# An antibody against a PadR regulator, edit by edit

Let's begin with an arginine. It sat on a helix of our target, a bacterial transcriptional regulator of the PadR family, and the light chain of an antibody Fv gathered around it.

Here was the target: MLHGYRSRKDMPEPKGKKARPEQGKRERYMQPSILLGLYPKPSYGYELIQNIQRFGFVEGQAPPGMIYRHLHQLEGDGLVSSEWDTGAGPAKRMYRLTEEGRQMLALWVEYMERQARNLSAFVEQYRSTRAAGSAEPS

And here was the starting antibody: VH: QVQLQESGAGLVKPSETLSLTCGVAGGPINIYLWSWIRQPPGKGLEWIGEIFGEGITNYNPSLKSRVTISVDTSKSQFSLKLSSVTAADTAVYYCARSDPDSPPPLYFVYWGQGTLVTVSS VL: DIQMTQSPSILSASVGDRVTITCRASQSVSDWLAWYQQKPGKAPTLVIYDATSLHSGVPSRFSGTESGTEFTLTISSLQPDDFATYYCQQYQSDNYTFGQGTKLEIK

Computed backbone of the complex, before any changes:
């Protein structure tokens, strides 16, 4: 017997302007991807654009503008902060997680773990059903 | 000092491929967004597409099936190919830079001087 | 796609006038809007970014405003150097679109 699936409405939503639901999973998972990209260390925007492409939620490359718009929304929501790094080269904006950002990332991870378990349970149910249906009569 | 310079053939025959190169100076090529923007004579501006890093591209949906933008880091150049051209593709073509680390980063501070490409038999 | 509609298409004015050029977006673009100035035979140059922020080196007689989806560029006391064509551009969406332009001419 499968446990019930949790509805999509349990997924966290970004604060501020409402994201468009029809933009697909790539834009929906952009927030946790950015937060995870900043989790190990602060990053420049150009590094983050490159690194996020490897987190596996992108079906095709994410446009740089999409990443930057979410990054600036996250800063406005207090989940990310930034400062100018005016070292030897051209001035660059350095981004880092806030404590609120770390907490939001943890909520996303909990949600994603539950979805992963639900998906695994569904696949196991199919495989168990198929194996039983193909078994020889004993 | 940031400098951008378009180059390529100024005359292209219909149905052929328009090919332009933008030489860039004044900073690393791989940390900025590089765009192509065109302007038909006497008309407004149209964004064609952009490239970041070594191959992250984004194209105007109305042109996407015909556009390829690429970068050659070793030559400090990025390029535009526009296939199957018609007279409607006659325009001044500009290359431009935006800084993805400027909040917000997506407007164009630096432009090349522009080069006219005419599509004519 | 977000459509940017500028008005007027042509604006005739005299040195010293206060002029206002309007740009309207077909949907919300937040404050992610730029204004460019273009003189004949030249590339555009940035005037305003983020709807209201002056680009470095732009005279303080230029200003930008936003109200909902309507944006304005105002020149408080027109100078001879200001006669040009002006374009707005949104960068809220991944297809950056420009207004059709406003030509500011000497009366």
């Amino acid at each position: 017997m499968l446990h019930g699936y949790r509805s999509r409405k349990d997924m966290p939503e970004p604060k501020g302007k409402k994201a468009r639901p029809e933009q697909g999973k790539r834009e929906r998972y952009m927030q946790p991807s950015i937060l995870l990209g900043l989790y190990p260390k602060p990053s420049y925007g150009y590094e983050l654009i490159q690194n996020i492409q490897r987190f596996g939620f992108v079906e095709g490359q994410a446009p740089p503008g999409m990443i930057y718009r979410h990054l600036h929304q996250l800063e406005g929501d207090g989940l990310v902060s930034s400062e100018w790094d005016t070292g030897a080269g051209p001035a660059k904006r350095m981004y880092r997680l806030t404590e609120e950002g770390r907490q939001m990332l943890a909520l996303w991870v909990e949600y994603m773990e539950r979805q992963a378990r639900n998906l695994s349970a569904f696949v196991e149910q199919y495989r168990s059903t198929r194996a039983a249906g193909s078994a020889e009569p004993s | 000092q940031v400098q951008l310079q378009e180059s390529g053939a100024g005359l292209v025959k219909p149905s052929e491929t328009l090919s332009l190169t933008c030489g860039v100076a004044g900073g690393p090529i791989n940390i900025y967004l590089w765009s192509w923007i065109r302007q038909p004579p006497g008309k407004g501006l149209e964004w064609i597409g952009e490239i970041f890093g070594e191959g992250i591209t984004n194209y105007n949906p109305s042109l996407k099936s015909r556009v390829t933008i690429s970068v050659d880091t070793s030559k400090s150049q990025f390029s535009l190919k526009l296939s199957s051209v018609t007279a409607a593709d006659t325009a001044v073509y500009y290359c431009a830079r935006s800084d993805p680390d400027s909040p917000p980063p997506l407007y164009f501070v630096y432009w090349g001087q522009g080069t006219l490409v005419t599509v004519s038999s | 796609d977000i459509q940017m509609t500028q008005s007027p298409s042509i604006l005739s004015a005299s040195v010293g006038d206060r002029v206002t050029i309007t740009c309207r977006a077909s949907q919300s673009v937040s404050d992610w809007l730029a204004w460019y100035q273009q003189k004949p035979g030249k590339a555009p140059t940035l005037v305003i970014y983020d709807a209201t922020s002056l680009h470095s080196g732009v005279p303080s007689r230029f200003s930008g405003t936003e109200s909902g989806t309507e944006f304005t560029l105002t020149i408080s006391s027109l100078q001879p150097d200001d006669f040009a064509t002006y374009y707005c551009q949104q960068y809220q969406s991944d297809n950056y679109t420009f207004g059709q332009g406003t030509k500011l001419e000497i009366k």

Every structure was modelled and every binding outcome predicted, with nothing measured. Numbering runs sequentially along each chain; I'll call antibody residues heavy or light, and the rest are the target's.

That arginine, R69, formed a salt bridge with light D94 and hydrogen bonds with the light CDR3 backbone. The heavy loops covered the helices bearing Y46 and Y68. Each design was built on the best so far, which I'll call the reference.

## 1. Light 32 and 93

We began on the light chain, with W to Y at position 32, which lay against R69 and H72, and S to W at position 93, whose backbone bonded to R69. Binding was predicted to stay about the same. Light Y32 kept both partners, suggesting a smaller ring could serve, while light W93 only grazed R69.

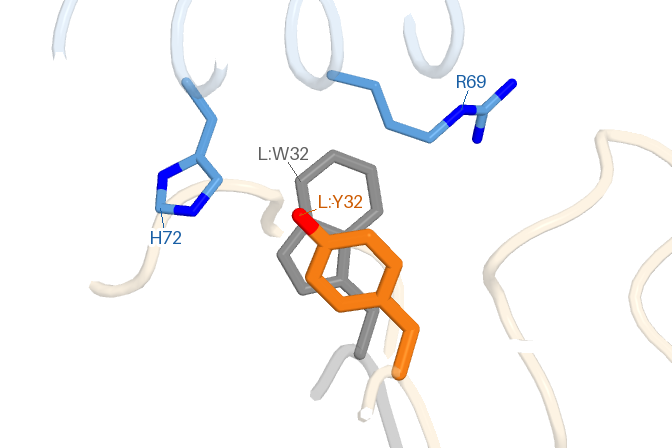
Light W to Y at position 32, old side chain gray and new orange, with target R69 and H72 in blue. These views use one predicted model apiece and draw its polar contacts as dashes; the text counts only contacts that most of the models share.

## 2. Heavy 58, light 96

Next came N to R at heavy position 58, against P63, and Y to I at light position 96, which brushed G65 and R69. These edits severely compromised predicted affinity. No reliable pose emerged to explain why.

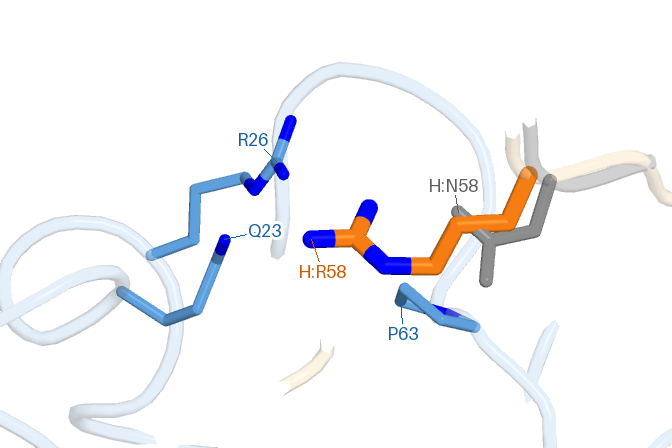
Heavy N to R at position 58, with target Q23, R26 and P63.

## 3. Heavy 100, light 30

Now take P to I at heavy position 100, which rested on Y68, and S to G at light position 30, which had no steady partner. Against the reference, predicted binding was stronger, and both edits were kept. Heavy I100 reached Y46, and heavy D101 met R93. Perhaps removing proline let the loop settle differently, though neither edit was tested alone.

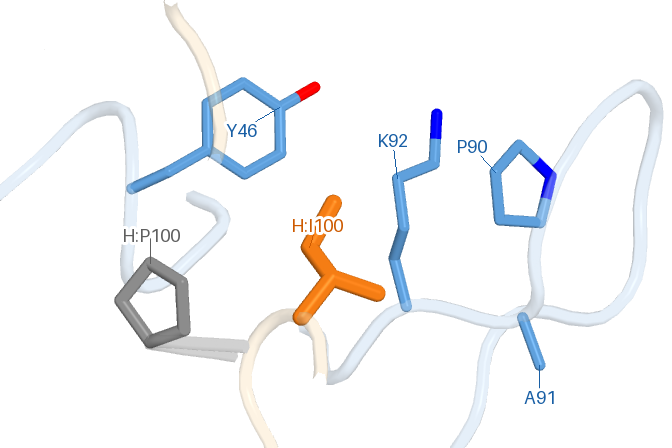
Heavy P to I at position 100, with target Y46 and K92.

## 4. Heavy 100, light 93

This design paired I to Y at heavy position 100, on Y46, with S to H at light position 93, backbone-bonded to R69. With these edits, the antibody was expected to bind far less avidly. Heavy Y100 lay against A91 and K92, heavy D101 lost contacts with Y46 and R93, and light H93 merely skimmed R69. The ring may have displaced heavy CDR3.

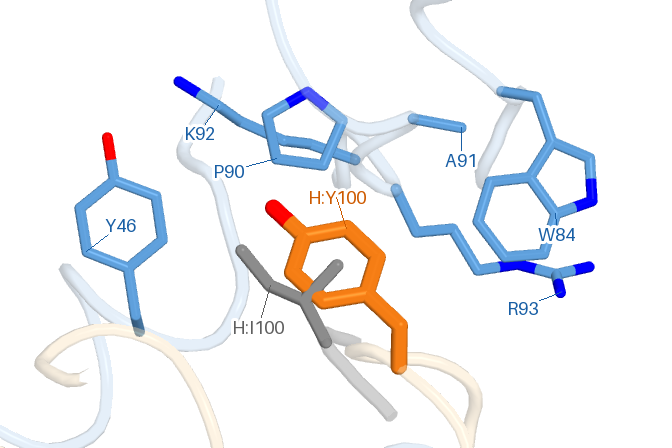
Heavy I to Y at position 100, with target Y46, A91 and K92.

## 5. Heavy 31, light 32

Here we had I to E at heavy position 31, on Y46, and W to Y at light position 32, then touching R20, R69 and H72. The pair lowered predicted affinity. Heavy E31 gained a salt bridge to K92, but light Y32 kept only R69, and heavy D101 lost contacts with Y68 and R93. The new charge pair apparently couldn't compensate.

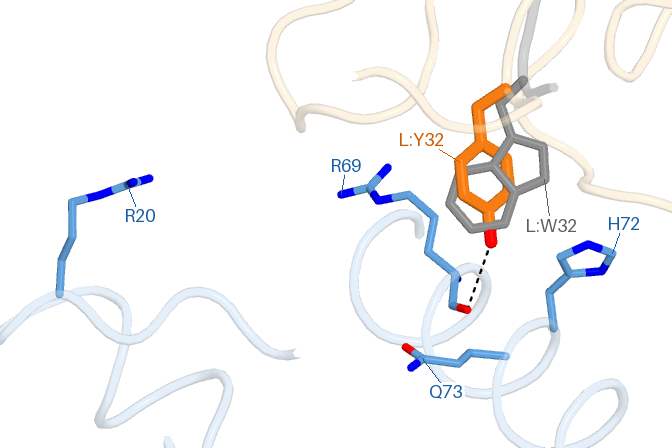
Light W to Y at position 32, with target R20, R69 and H72.

## 6. Heavy 32 and 103, light 32

The heavy edits were Y to W at position 32, grazing P90, and P to L at position 103, on R93. With them came W to Q at light position 32, against R20, R69 and H72. Compared with the reference, modelled binding was far weaker. Without a dependable pose, the cause stayed open.

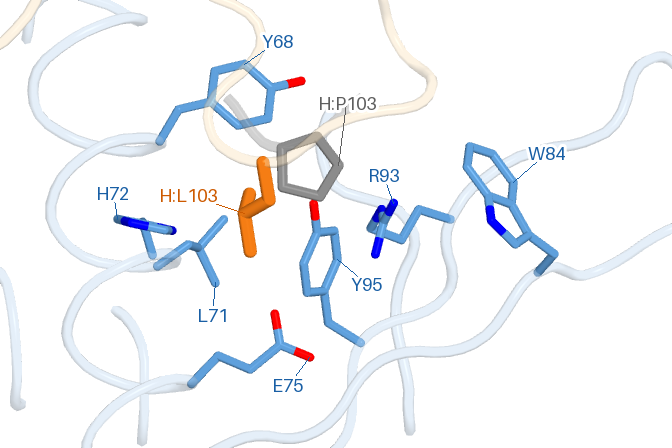
Heavy P to L at position 103, with target W84 and R93.

## 7. Heavy 55 and 100, light 92

Consider G to S at heavy position 55 and Q to W at light position 92, backbone-bonded to Q61 and R69 respectively, plus I to Y at heavy position 100, on Y46. So edited, the antibody was predicted to bind much less tightly. Heavy Y100 kept Y46, but the hold on Q61 loosened and light Y91 lost its bond to R69. Added bulk may have disturbed several loops.

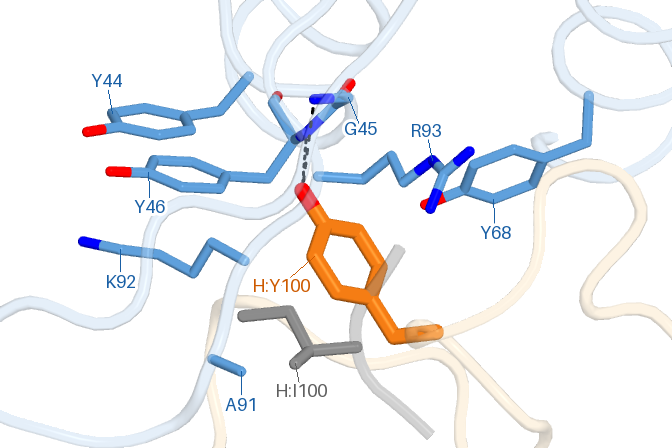
Heavy I to Y at position 100, with target Y46 and K92.

## 8. Heavy 100, light 32 and 92

Then came I to V at heavy position 100, on Y46. The light chain took W to Y at position 32, against R20, R69 and H72, and Q to D at position 92, backbone-bonded to R69. These edits left computed affinity roughly unchanged. Heavy V100 met K92, light Y32 touched K17 and R69, and light D92 added a salt bridge to R20. Gains plausibly balanced losses, and the reference stood.

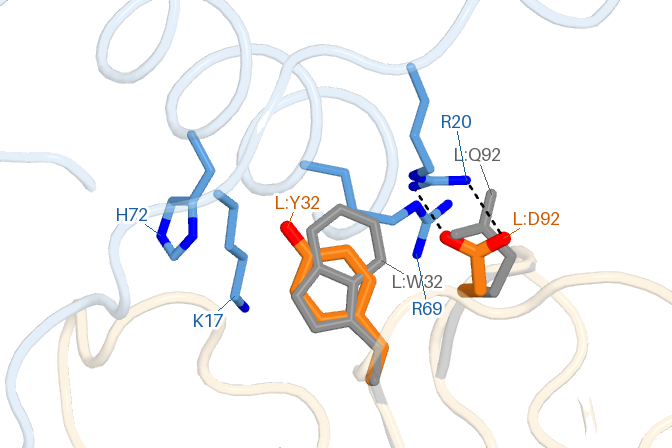
Light W to Y at position 32 and Q to D at position 92, with target K17, R20 and R69.

## 9. Heavy 33, light 56

What about L to I at heavy position 33, on P64, with S to Y at light position 56, which lacked a stable contact? Predicted binding was stronger than the reference's, and this design replaced it. Heavy I33 added Y68, while light Y56 lay against R6 and D10, hydrogen-bonding to the arginine. Either the rebranched side chain or the tyrosine's reach could have helped.

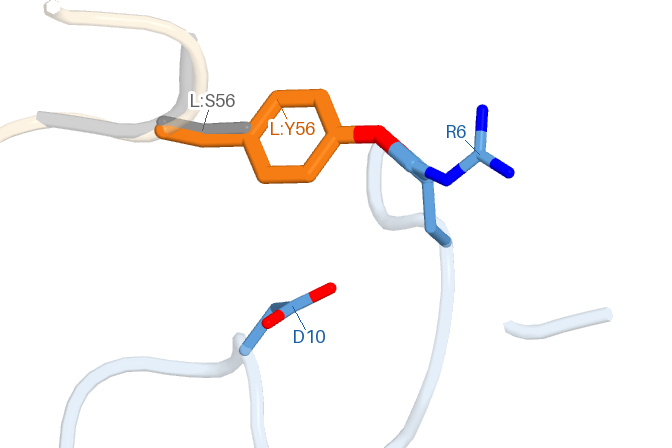
Light S to Y at position 56, with target R6 and D10.

## 10. Heavy 52 and 55, light 92

Heavy CDR2 took F to W at position 52, nestled among Y46, I49, Q50 and P64, and G to N at position 55, brushing Q61. Alongside came Q to Y at light position 92, backbone-bonded to R69. With these, the antibody was expected to bind far more weakly. Every side chain grew, so crowding was possible, but no trustworthy pose showed it.

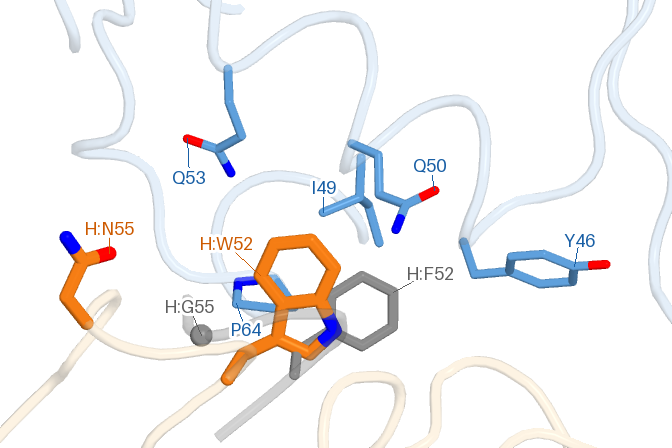
Heavy F to W at position 52 and G to N at position 55, with target I49, Q50 and P64.

## 11. Heavy 103, light 32

This design combined P to E at heavy position 103, now along P12, E13 and P14, with W to Y at light position 32, on R69 and H72. The edits sharply reduced predicted affinity. Light Y32 kept its partners and heavy E103 formed a salt bridge with R93, but heavy D101 lost its bond to R93's backbone. Proline may have been bracing the loop.

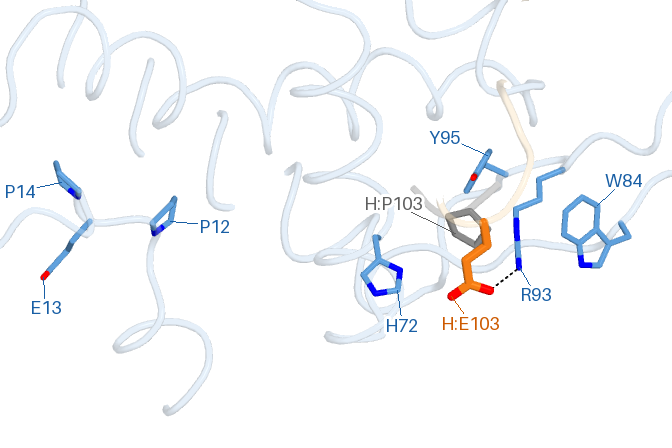
Heavy P to E at position 103, with target P12, E13 and R93.

## 12. Heavy 101, light 28 and 31

Now consider D to Y at heavy position 101, which hydrogen-bonded to Y68 and the backbones of G45, Y46 and R93. The light edits were S to N at position 28, grazing R20, and D to P at position 31, on K17. Against the reference, computed binding was far weaker. The pose was uncertain, though tyrosine probably couldn't replace a compact carboxylate's bonds.

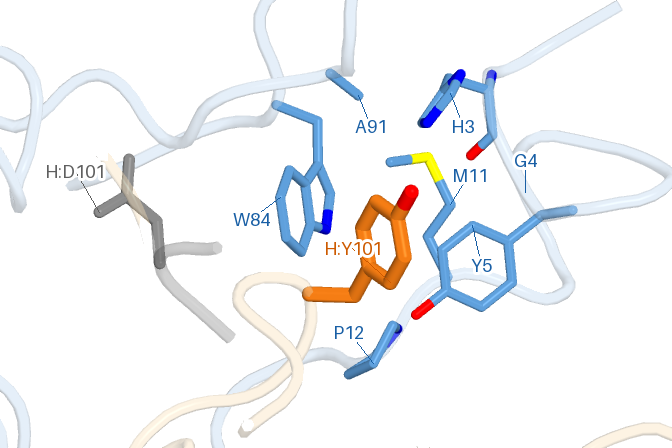
Heavy D to Y at position 101, overlaid on the reference pose, with target Y5, M11 and W84.

## 13. Heavy 106, light 96

Next were L to F at heavy position 106, which pressed on G65 and R69, and Y to R at light position 96, which skimmed both. With this pair, the antibody was predicted to bind far less avidly. No convincing pose resulted, so crowding at G65 or repulsion from R69 remained guesses.

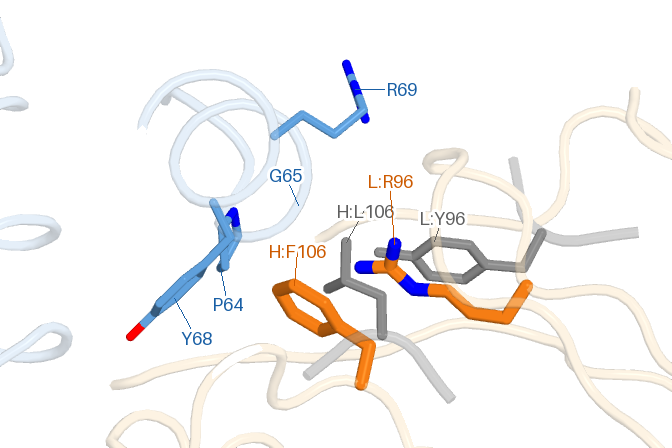
Heavy L to F at position 106 and light Y to R at position 96, with target G65 and R69.

## 14. Light 30 and 32

The light chain took G to E at position 30, brushing R20, and W to H at position 32, on R69 and H72. These edits cut modelled affinity steeply. The antibody shifted, light E30 found no steady partner, and light H32 held only R69. Histidine may have offered too little surface, though its effect wasn't isolated.

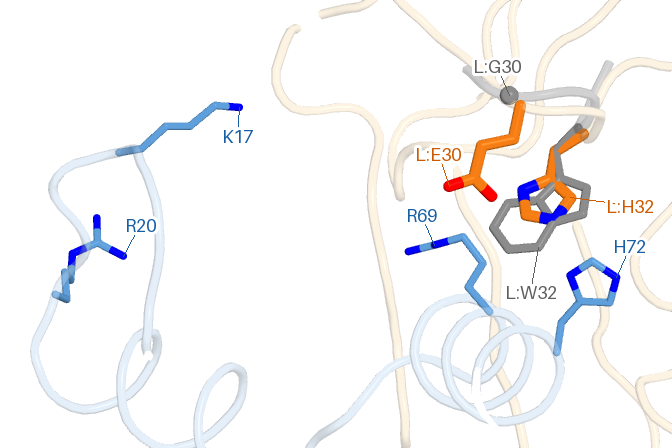
Light G to E at position 30 and W to H at position 32, with target R20, R69 and H72.

## 15. Heavy 30 and 105, light 32

The heavy edits were N to I at position 30, grazing Q50, and P to A at position 105, on Y68. They joined W to Y at light position 32, on R69 and H72. Relative to the reference, predicted binding was weaker. The pose moved, light Y32 lost H72, and heavy A105 scarcely reached Y68, perhaps for want of proline's ring.

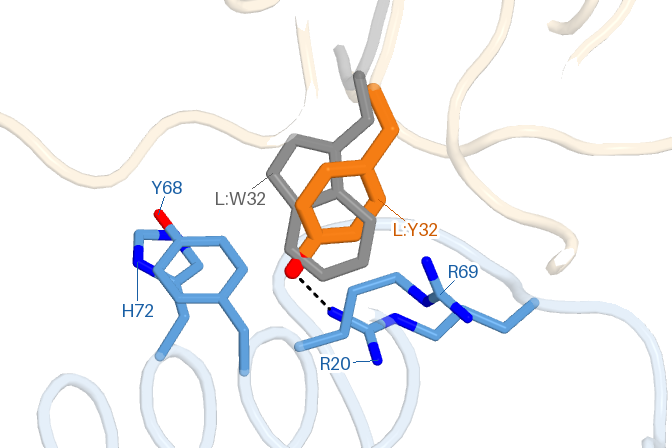
Light W to Y at position 32, with target Y68, R69 and H72.

## 16. Heavy 52, light 91 and 93

Take F to L at heavy position 52, among Y46, I49, Q50 and P64. The light chain added Y to A at position 91, backbone-bonded to R69, and S to R at position 93, brushing R69. With these edits, the antibody was expected to bind more avidly, and all were kept. In a shifted pose, heavy L52 retained I49 and P64, light A91 kept its backbone bond, and light R93 formed a salt bridge with E22. Either that charge pair or the repacking could have contributed.

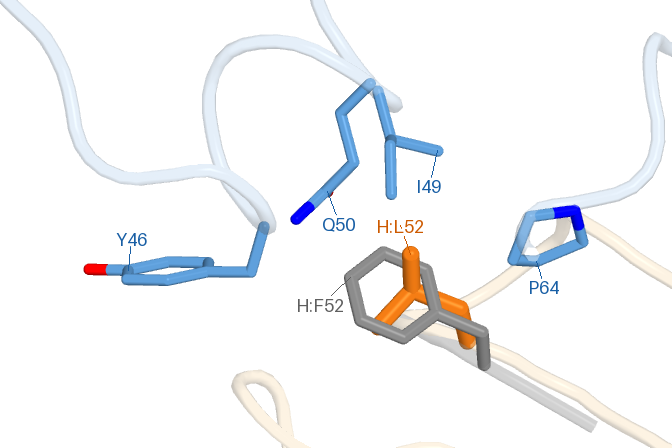
Heavy F to L at position 52, with target Y46, I49, Q50 and P64.

## What the target wanted

Design 16 was the best overall, predicted to bind far more strongly than the start, and it carried the edits of designs 3, 9 and 16.

Here was its sequence: VH: QVQLQESGAGLVKPSETLSLTCGVAGGPINIYIWSWIRQPPGKGLEWIGEILGEGITNYNPSLKSRVTISVDTSKSQFSLKLSSVTAADTAVYYCARSDIDSPPPLYFVYWGQGTLVTVSS VL: DIQMTQSPSILSASVGDRVTITCRASQSVGDWLAWYQQKPGKAPTLVIYDATSLHYGVPSRFSGTESGTEFTLTISSLQPDDFATYYCQQAQRDNYTFGQGTKLEIK

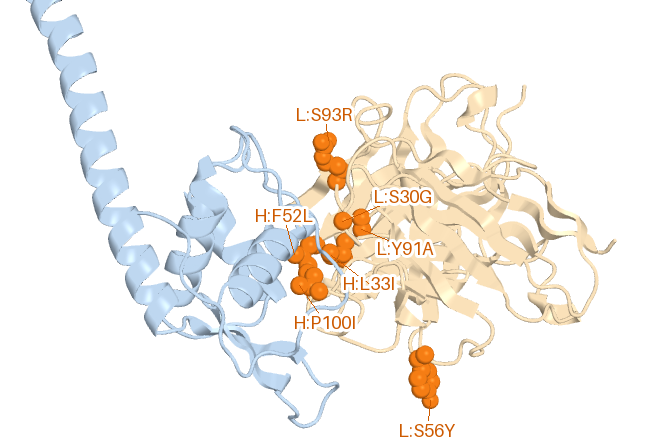
The final complex, target pale blue and antibody pale orange, with side chains changed from the start as orange spheres.

So what should you take home? Edits always came in groups, so these lessons are inferences. Around R69, the predictions favored an acid at light 94, backbone bonds from light 91 and 92, and a broad aromatic at light 32, where tyrosine sometimes stood in for tryptophan.

Along the helices, they favored moderate aliphatic side chains: heavy I33, L52 and I56 around P64, heavy I31 and I100 on Y46, and heavy L106 over G65. Heavy CDR3 fared best with D101 bonded to the target's backbone and prolines at 103 and 105, while light R93 suited the acidic E22.

They disfavored designs with larger aromatics at heavy 52, 100, 101 or 106, or glutamine or histidine at light 32. And new salt bridges brought no predicted gain in the designs where heavy D101 loosened its hold on the target's R93.